Engineer: The target is an acyltransferase from Campylobacterales, possibly just one domain of it: MKKNNFLEFKNVEINGEENSLYIDDTISTQSNIVIKVKGNNNNKIYLSKNIQIKGTLLISITGNNNSILIDENTFINRKLHCVIFTGGPGGLGHNCTIKIGKNVFFNGDVNLMCGEEKTSIVIGARCLFASNINLTTSDNHSIFDMQTKQRINKAGDISIGEHCWICNDVTILNHSFIGDECVIATKALVTSFASSQPPSNCIIGGIPAKIIKRGIMWDRYLKDNL

The starting design is an 82-residue minibinder: SLLSEAEEALDKAIEFYEAMGEEGKVTLKVLRKYKKTGALKGSDAIELQKRLRKEKDPEKASALQDVLIFGITPDGFAAYAA

A model of the two together, with the target as the first chain:
């Protein structure tokens, strides 16, 4: 799919070959969408129908064969910053993926930083993000074991399931996999959750984050009983 | 259409991992489950993320990316398919 309608948006700069940008016609041309693509080949950005941007959507891609999709009905109240390659010197992202599901609500400032090749950030449908939230797949620099000379901090993926509530001031680091119906408490530092059995229906919190309570559900409405 | 992209991506990935035999078996099981059910569940998407991290063939890597990016999720299935 190659639909290039970026001429209707003032702050779109796409350099290189075979890059494609699809912005659904339902998205207001008055939306503050800032897109910078500095890669050579085959980067794809898809903004699906009925996305509402009251604040700013900022997308930056450096590298080749990267894809970003923001699915339908997602709401951006303040600032969503999607970055492929998170700023290491001389580095580029290749084959990275950021997927944001349907009906996701970004109430405050959220940064999604996907760096080093073949990493991905996947966010399920109906999630609620508060403010000052950072997700990053890479540490942007290398740490080595002194004896084996092997790198010990390789990049890793991030996945958040459906209907999760990510509270204020949360940081989610590489190798973090969270299932469905979780609440990530204010100021949690999420590190290295096992991908074979991502927790679901849990409150997750602390530094480093741990499961605080199991067997929960949450609702955006204030009420005493379901 | 996005549905057409999703169907094309899935079929292409299945073809690639069918050709790998035993090495592709785990990935292929996930892809076939998605094709049968019509939705890519979160835990199955994680298996594709894991395979992508290890995938050295650029064409297979691109095919997995396309499945991840265009994959139909359970909550979005009815709206996307309609």
């Amino acid at each position: 799919m190659k639909k290039n309608n970026f001429l209707e948006f003032k702050n779109v700069e796409i350099n290189g070959e075979e890059n494609s940008l699809y912005i659904d016609d339902t998205i207001s041309t008055q939306s503050n969408i800032v897109i910078k693509v500095k890669g050579n080949n085959n980067n794809k950005i898809y903004l699906s129908k009925n996305i509402q941007i009251k604040g700013t959507l900022l997308i930056s891609i450096t590298g080749n064969n990267n894809s970003i999709l923001i699915d339908e009905n997602t709401f951006i109240n303040r600032k969503l910053h999607c970055v492929i390659f998170t700023g290491g010197p001389g580095g580029l992202g290749h084959n990275c993926t950021i997927k944001i599901g349907k009906n996701v609500f970004f109430n405050g400032d959220v940064n999604l930083m996907c760096g080093e090749e073949k990493t991905s950030i996947v966010i399920g449908a109906r999630c609620l993000f508060a403010s000052n939230i950072n997700l990053t797949t890479s540490d942007n620099h290398s740490i080595f074991d002194m004896q084996t000379k092997q790198r010990i901090n390789k990049a890793g993926d991030i996945s958040i399931g459906e209907h999760c509530w990510i509270c204020n001031d949360v940081t989610i680091l590489n190798h973090s996999f969270i299932g469905d119906e979780c609440v990530i408490a204010t100021k949690a530092l999420v590190t290295s959750f096992a991908s074979s059995q991502p927790p679901s229906n849990c409150i997750i919190g602390g530094i480093p984050a741990k499961i605080i309570k199991r067997g929960i559900m949450w609702d955006r409405y204030l009420k005493d009983n379901l | 259409s996005l549905l057409s992209e999703a169907e094309e991506a899935l079929d292409k990935a299945i073809e690639f991992y069918e050709a790998m035999g035993e090495e592709g078996k785990v990935t292929l099981k996930v892809l076939r489950k998605y094709k049968k059910t019509g939705a890519l569940k979160g835990s199955d998407a994680i298996e594709l993320q894991k395979r992508l991290r290890k995938e050295k063939d650029p064409e297979k890597a691109s095919a997995l990316q396309d499945v991840l990016i265009f994959g139909i999720t359970p909550d979005g299935f009815a709206a996307y398919a309609a």

Where does it sit?

Analyst: Binder helices 3 and 4 lie across the target's strands and adjoining loops. Helix 3 covers the region around target Ser120, Asp157 and Phe177, and helix 4 the region around target Tyr46, Asn65 and Thr97. All structures and outcomes here are predictions, not measurements.

Engineer: Binder Ser62, in helix 4, only grazes target Asn95. What does serine 62 to tyrosine do?

Analyst: It ranks worse. The tyrosine lies against target Asn42, Lys44 and Asn65 and hydrogen-bonds to Lys44. Despite those contacts, a rigid ring may fit this polar patch poorly.

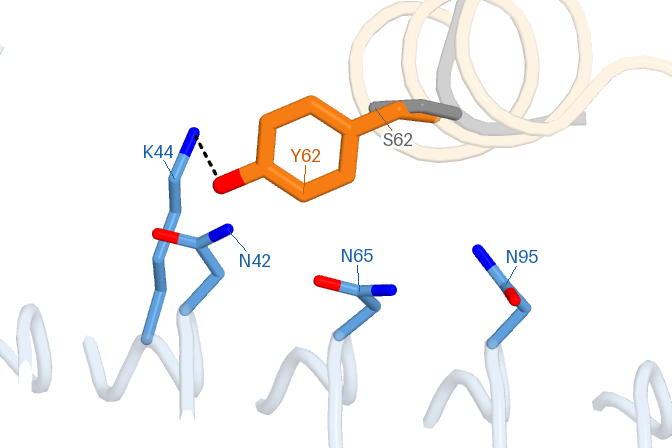
Serine 62 to tyrosine near target Asn42, Lys44, Asn65 and Asn95, with the old side chain gray, the new one orange and target residues blue. In every panel, a dashed line is a polar contact in that particular model; the text goes by what most predictions agree on, which may be fewer bonds.

Engineer: Binder Asp75, in a loop, forms a salt bridge with target Arg126. What about aspartate 75 to arginine?

Analyst: The prediction is about level, so the parent sequence stays. The arginine finds no lasting partner. Binder Gly71 loses its hydrogen bond to target Lys99, while binder Ile72 and Thr73 gain contacts. The salt bridge seems dispensable.

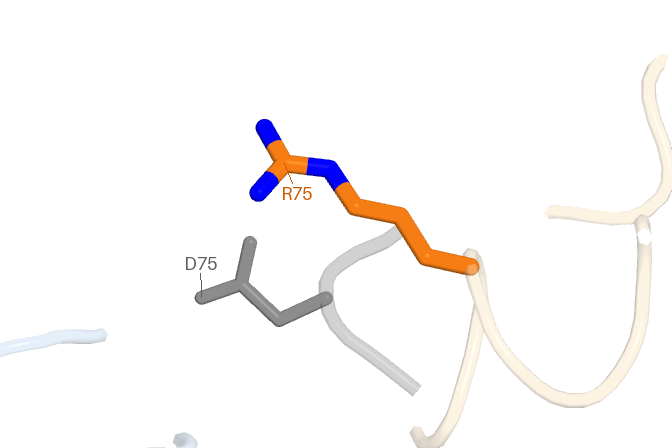
Aspartate 75 to arginine, with the old binder laid onto the new pose.

Engineer: In helix 3, binder Gln49 hydrogen-bonds to target Ser120 and the backbone of Ser120 and Ile158, and touches Val122 and Asp157. And glutamine 49 to lysine?

Analyst: That is a poorer predicted binder. Lysine keeps a bond to Ser120 and forms a salt bridge with Asp157, but the backbone bonds go. The pose shifts, pulling binder Ile46 off target Ser159 and Phe177. An amide both donates and accepts hydrogen bonds, which probably suits this backbone better than lysine, a donor only.

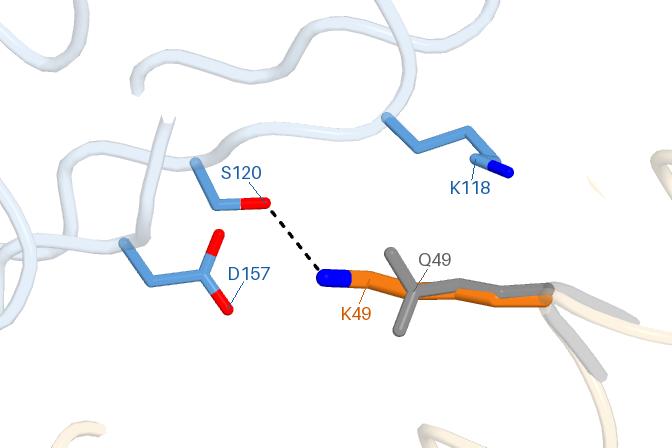
Glutamine 49 to lysine near target Lys118, Ser120 and Asp157, with the old binder laid onto the new pose.

Engineer: Back at binder Ser62, with its light touch on target Asn95, how does serine 62 to glutamine fare?

Analyst: It comes out ahead in the prediction and becomes the parent sequence. Glutamine hydrogen-bonds to target Asn42. It likely supplies reach that serine lacks, without tyrosine's bulk.

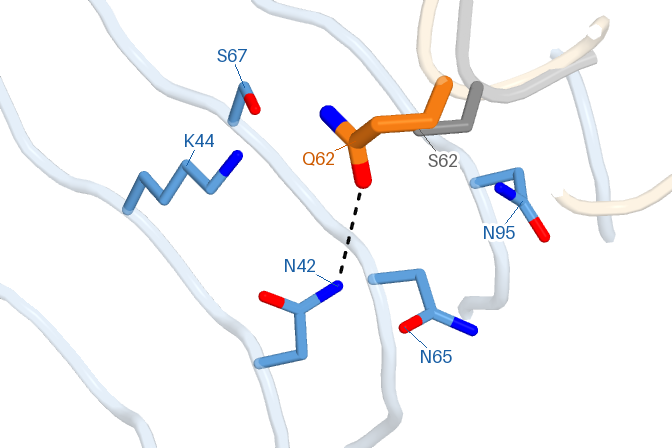
Serine 62 to glutamine near target Asn42, Lys44, Asn65 and Asn95.

Engineer: Binder Gln65, in helix 4, hydrogen-bonds to target Asn95 and Thr97 and the backbone of Asn65 and Cys96. What happens with glutamine 65 to lysine?

Analyst: It scores far below the parent sequence, and the binder has no reliable predicted placement. Lysine presumably cannot reproduce the amide's network of donated and accepted bonds.

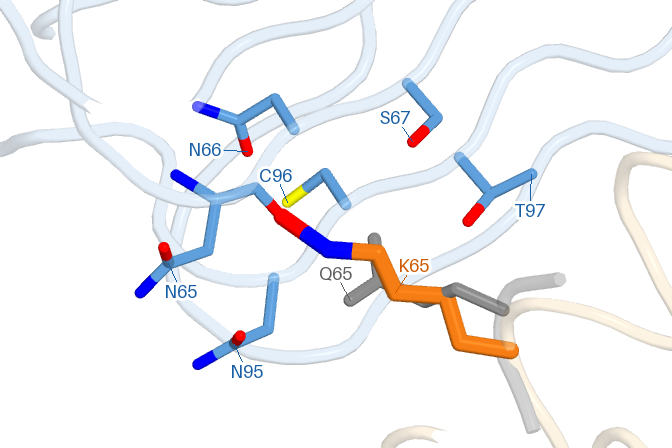
Glutamine 65 to lysine near target Asn65, Asn95, Cys96 and Thr97.

Engineer: Binder Gly76, in helix 5, has no lasting target contact. What about glycine 76 to tyrosine?

Analyst: The mutation is predicted to be harmless but no help, and is not kept. The ring just brushes target Glu162, His163 and Glu181, probably too lightly to matter.

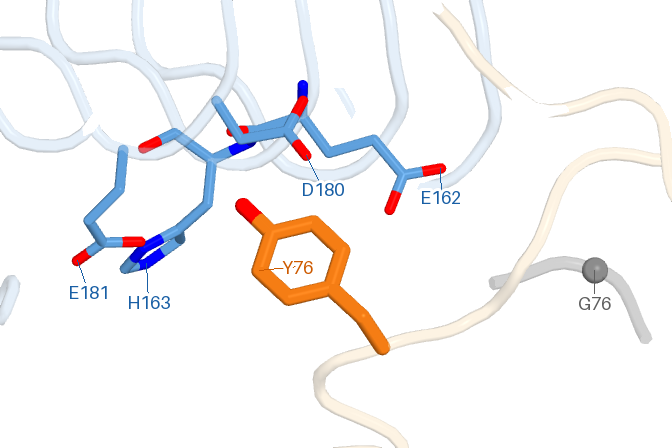
Glycine 76 to tyrosine near target Glu162, His163 and Glu181, with the old binder laid onto the new pose.

Engineer: Take binder Gln65 again, bonded to target Asn65, Asn95, Cys96 and Thr97. How does glutamine 65 to leucine do?

Analyst: It ranks far worse, again leaving the binder's position uncertain. Leucine's side chain cannot hydrogen-bond at all. Together with the lysine design, this suggests the site needs the amide's chemistry.

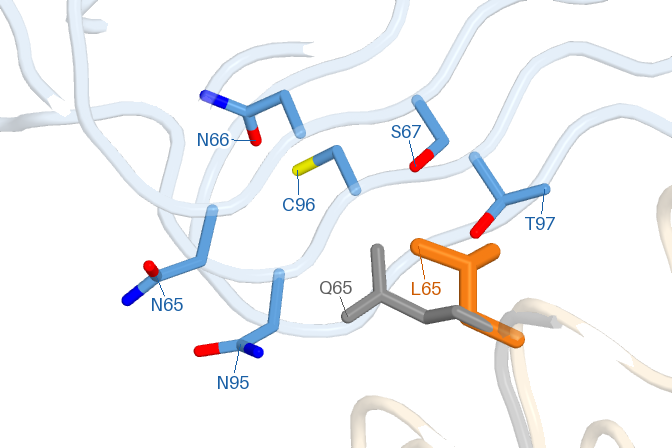
Glutamine 65 to leucine near target Asn65, Asn95, Cys96 and Thr97, with the variant laid onto the earlier design's pose.

Engineer: Binder Asp66, in helix 4, starts with a salt bridge to target Lys44 but only skims it in the parent sequence. And aspartate 66 to asparagine?

Analyst: The ranking hardly moves, so aspartate stays. Asparagine makes no steady contact, and binder Gln62 loses its bond to target Asn42, while small contacts appear elsewhere. The charge here seems to contribute little.

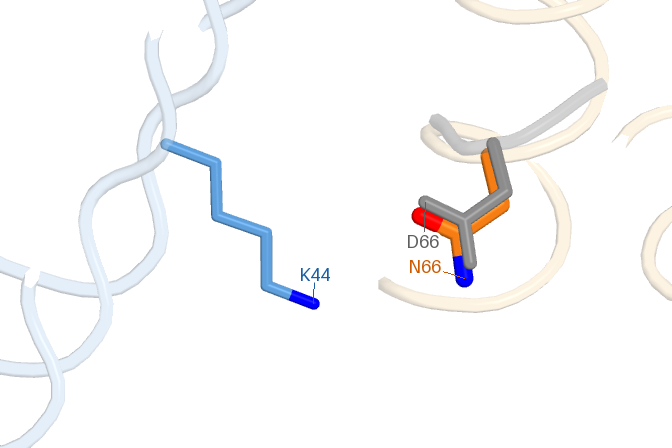
Aspartate 66 to asparagine near target Lys44.

Engineer: Binder Arg53, in helix 3, hydrogen-bonds to the backbone of target Glu117 and Ala155 and rests against Thr119 and Asp157. What does arginine 53 to lysine give?

Analyst: A far poorer predicted binder, with no dependable pose. Positive charge alone appears insufficient. Arginine's broad guanidinium group can bridge separate backbone carbonyls, which lysine's amine probably cannot do here.

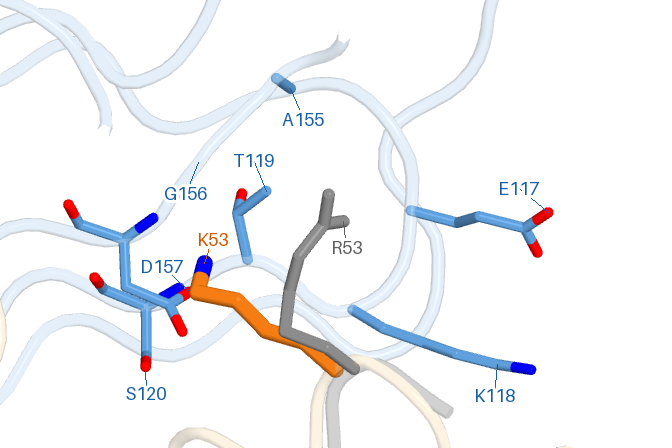
Arginine 53 to lysine near target Glu117, Thr119, Ala155 and Asp157, with the variant laid onto the earlier design's pose.

Engineer: Binder Glu55, in a loop, bonds to target Lys118 through its own backbone. What about glutamate 55 to tyrosine?

Analyst: It comes out behind in the prediction. The backbone bond survives, but binder Arg53 loses its bond to target Glu117 and its contact with Thr119, leaning on Lys118 instead. The cost may be indirect, through that disturbed arginine.

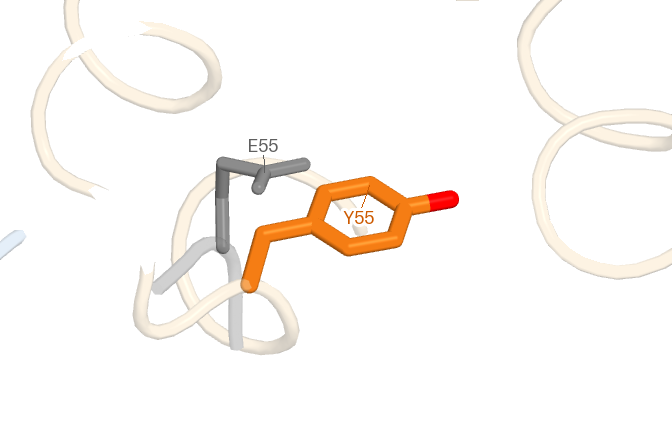
The binder's glutamate 55 to tyrosine mutation.

Engineer: Binder Ile46, in helix 3, sits against target Ser159, Phe177 and Ser195. How does isoleucine 46 to proline compare?

Analyst: It scores below the parent sequence. Proline still meets Phe177 and Ser195 but not Ser159, and binder Gly71 loses its bond to target Lys99. Proline likely covers the patch less well and may strain the helix.

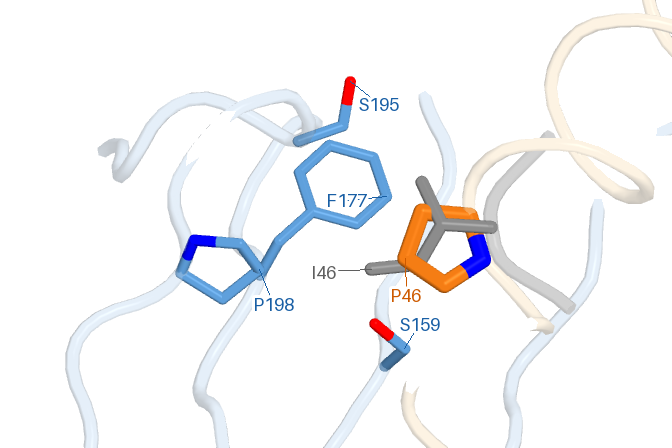
Isoleucine 46 to proline near target Ser159, Phe177, Ser195 and Pro198.

Engineer: In the parent sequence, binder Asp75 no longer has a steady target partner. And aspartate 75 to leucine?

Analyst: That is predicted to be very harmful. Leucine has no steady partner either, so contacts don't explain it. Since arginine is tolerated in the starting design, this loop may simply prefer a polar residue.

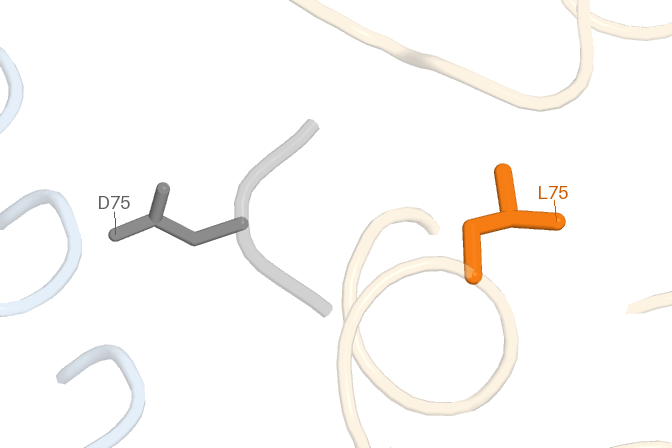
Aspartate 75 to leucine, with the old binder laid onto the new pose.

Engineer: Binder Ala61, in helix 4, makes faint contact with target Asn95. What does alanine 61 to leucine do?

Analyst: It is a better predicted binder and becomes the parent sequence. Leucine nestles against target Asn95 and Lys118, probably filling space that alanine leaves open. Lysine's long hydrocarbon stem can be a good partner for a nonpolar side chain.

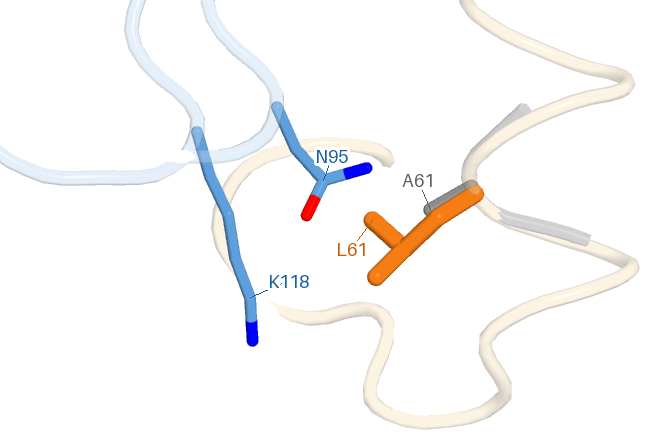
Alanine 61 to leucine near target Asn95 and Lys118.

Engineer: Binder Arg53 still bridges the backbone of target Glu117 and Ala155. What happens with arginine 53 to alanine?

Analyst: The design ranks worse. Alanine only grazes target Lys118 and Asp157, and the missing backbone bonds are the likely cost.

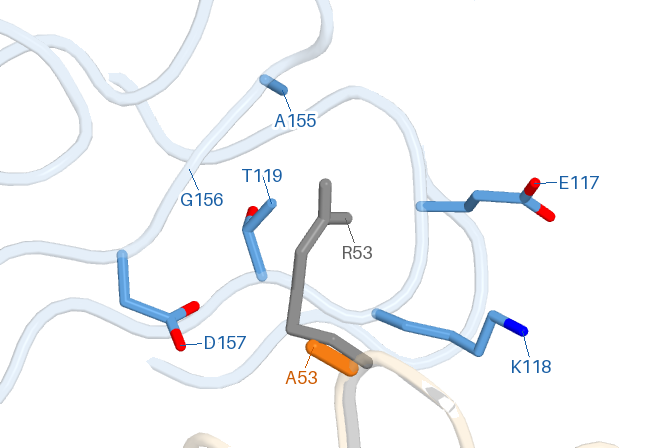
Arginine 53 to alanine near target Glu117, Lys118, Ala155 and Asp157.

Engineer: And arginine 53 to leucine, replacing that same bridging side chain?

Analyst: It falls behind in the prediction too. Leucine presses against target Lys118 and Thr119, but packing apparently cannot replace the hydrogen bonds. The contacts don't explain why lysine, on the earlier parent sequence, costs more than alanine or leucine.

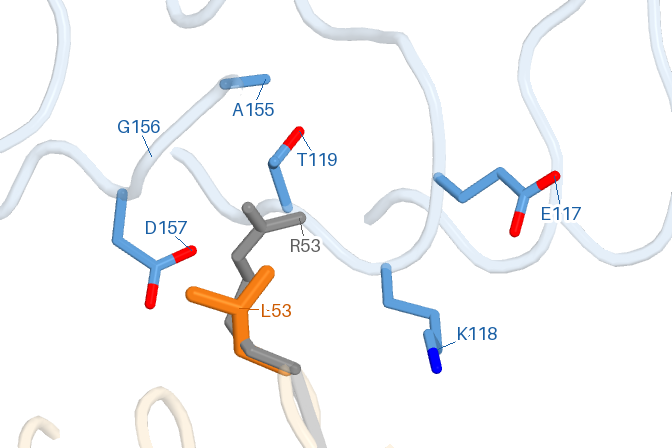
Arginine 53 to leucine near target Glu117, Lys118, Thr119 and Ala155.

Engineer: Which design is best overall?

Analyst: The one combining serine 62 to glutamine with alanine 61 to leucine. It ranks far better than the start and has a confidently predicted interface: SLLSEAEEALDKAIEFYEAMGEEGKVTLKVLRKYKKTGALKGSDAIELQKRLRKEKDPEKLQALQDVLIFGITPDGFAAYAA

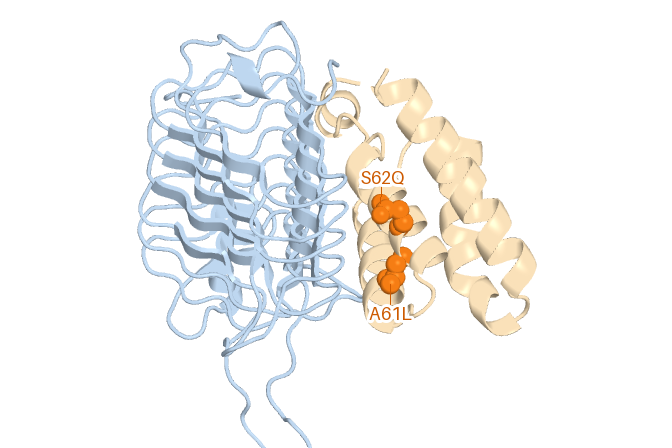
The whole final complex, with the target pale blue, the binder pale orange and the side chains that differ from the start as orange spheres.

Engineer: What does this target want from a binder?

Analyst: The predictions favor polar side chains that reach its backbone: binder Gln49 at target Ser120 and Ile158, Arg53 at Glu117 and Ala155, and Gln65 at Asn65 and Cys96. Around these, they favor nonpolar packing from binder Ile46 on target Phe177 and Leu61 on Asn95 and Lys118, plus a flexible amide at binder position 62. Binder Ile69 and Phe70 cover target Tyr46 and Leu69, with nearby binder backbone bonding to Lys99, though no mutation tests them.

The starting salt bridges from binder Asp66 and Asp75 appear to matter little. The predictions argue against lysine at binder positions 49, 53 or 65, nonpolar replacements at 53 or 65, tyrosine at 55 or 62, proline at 46 and leucine at 75.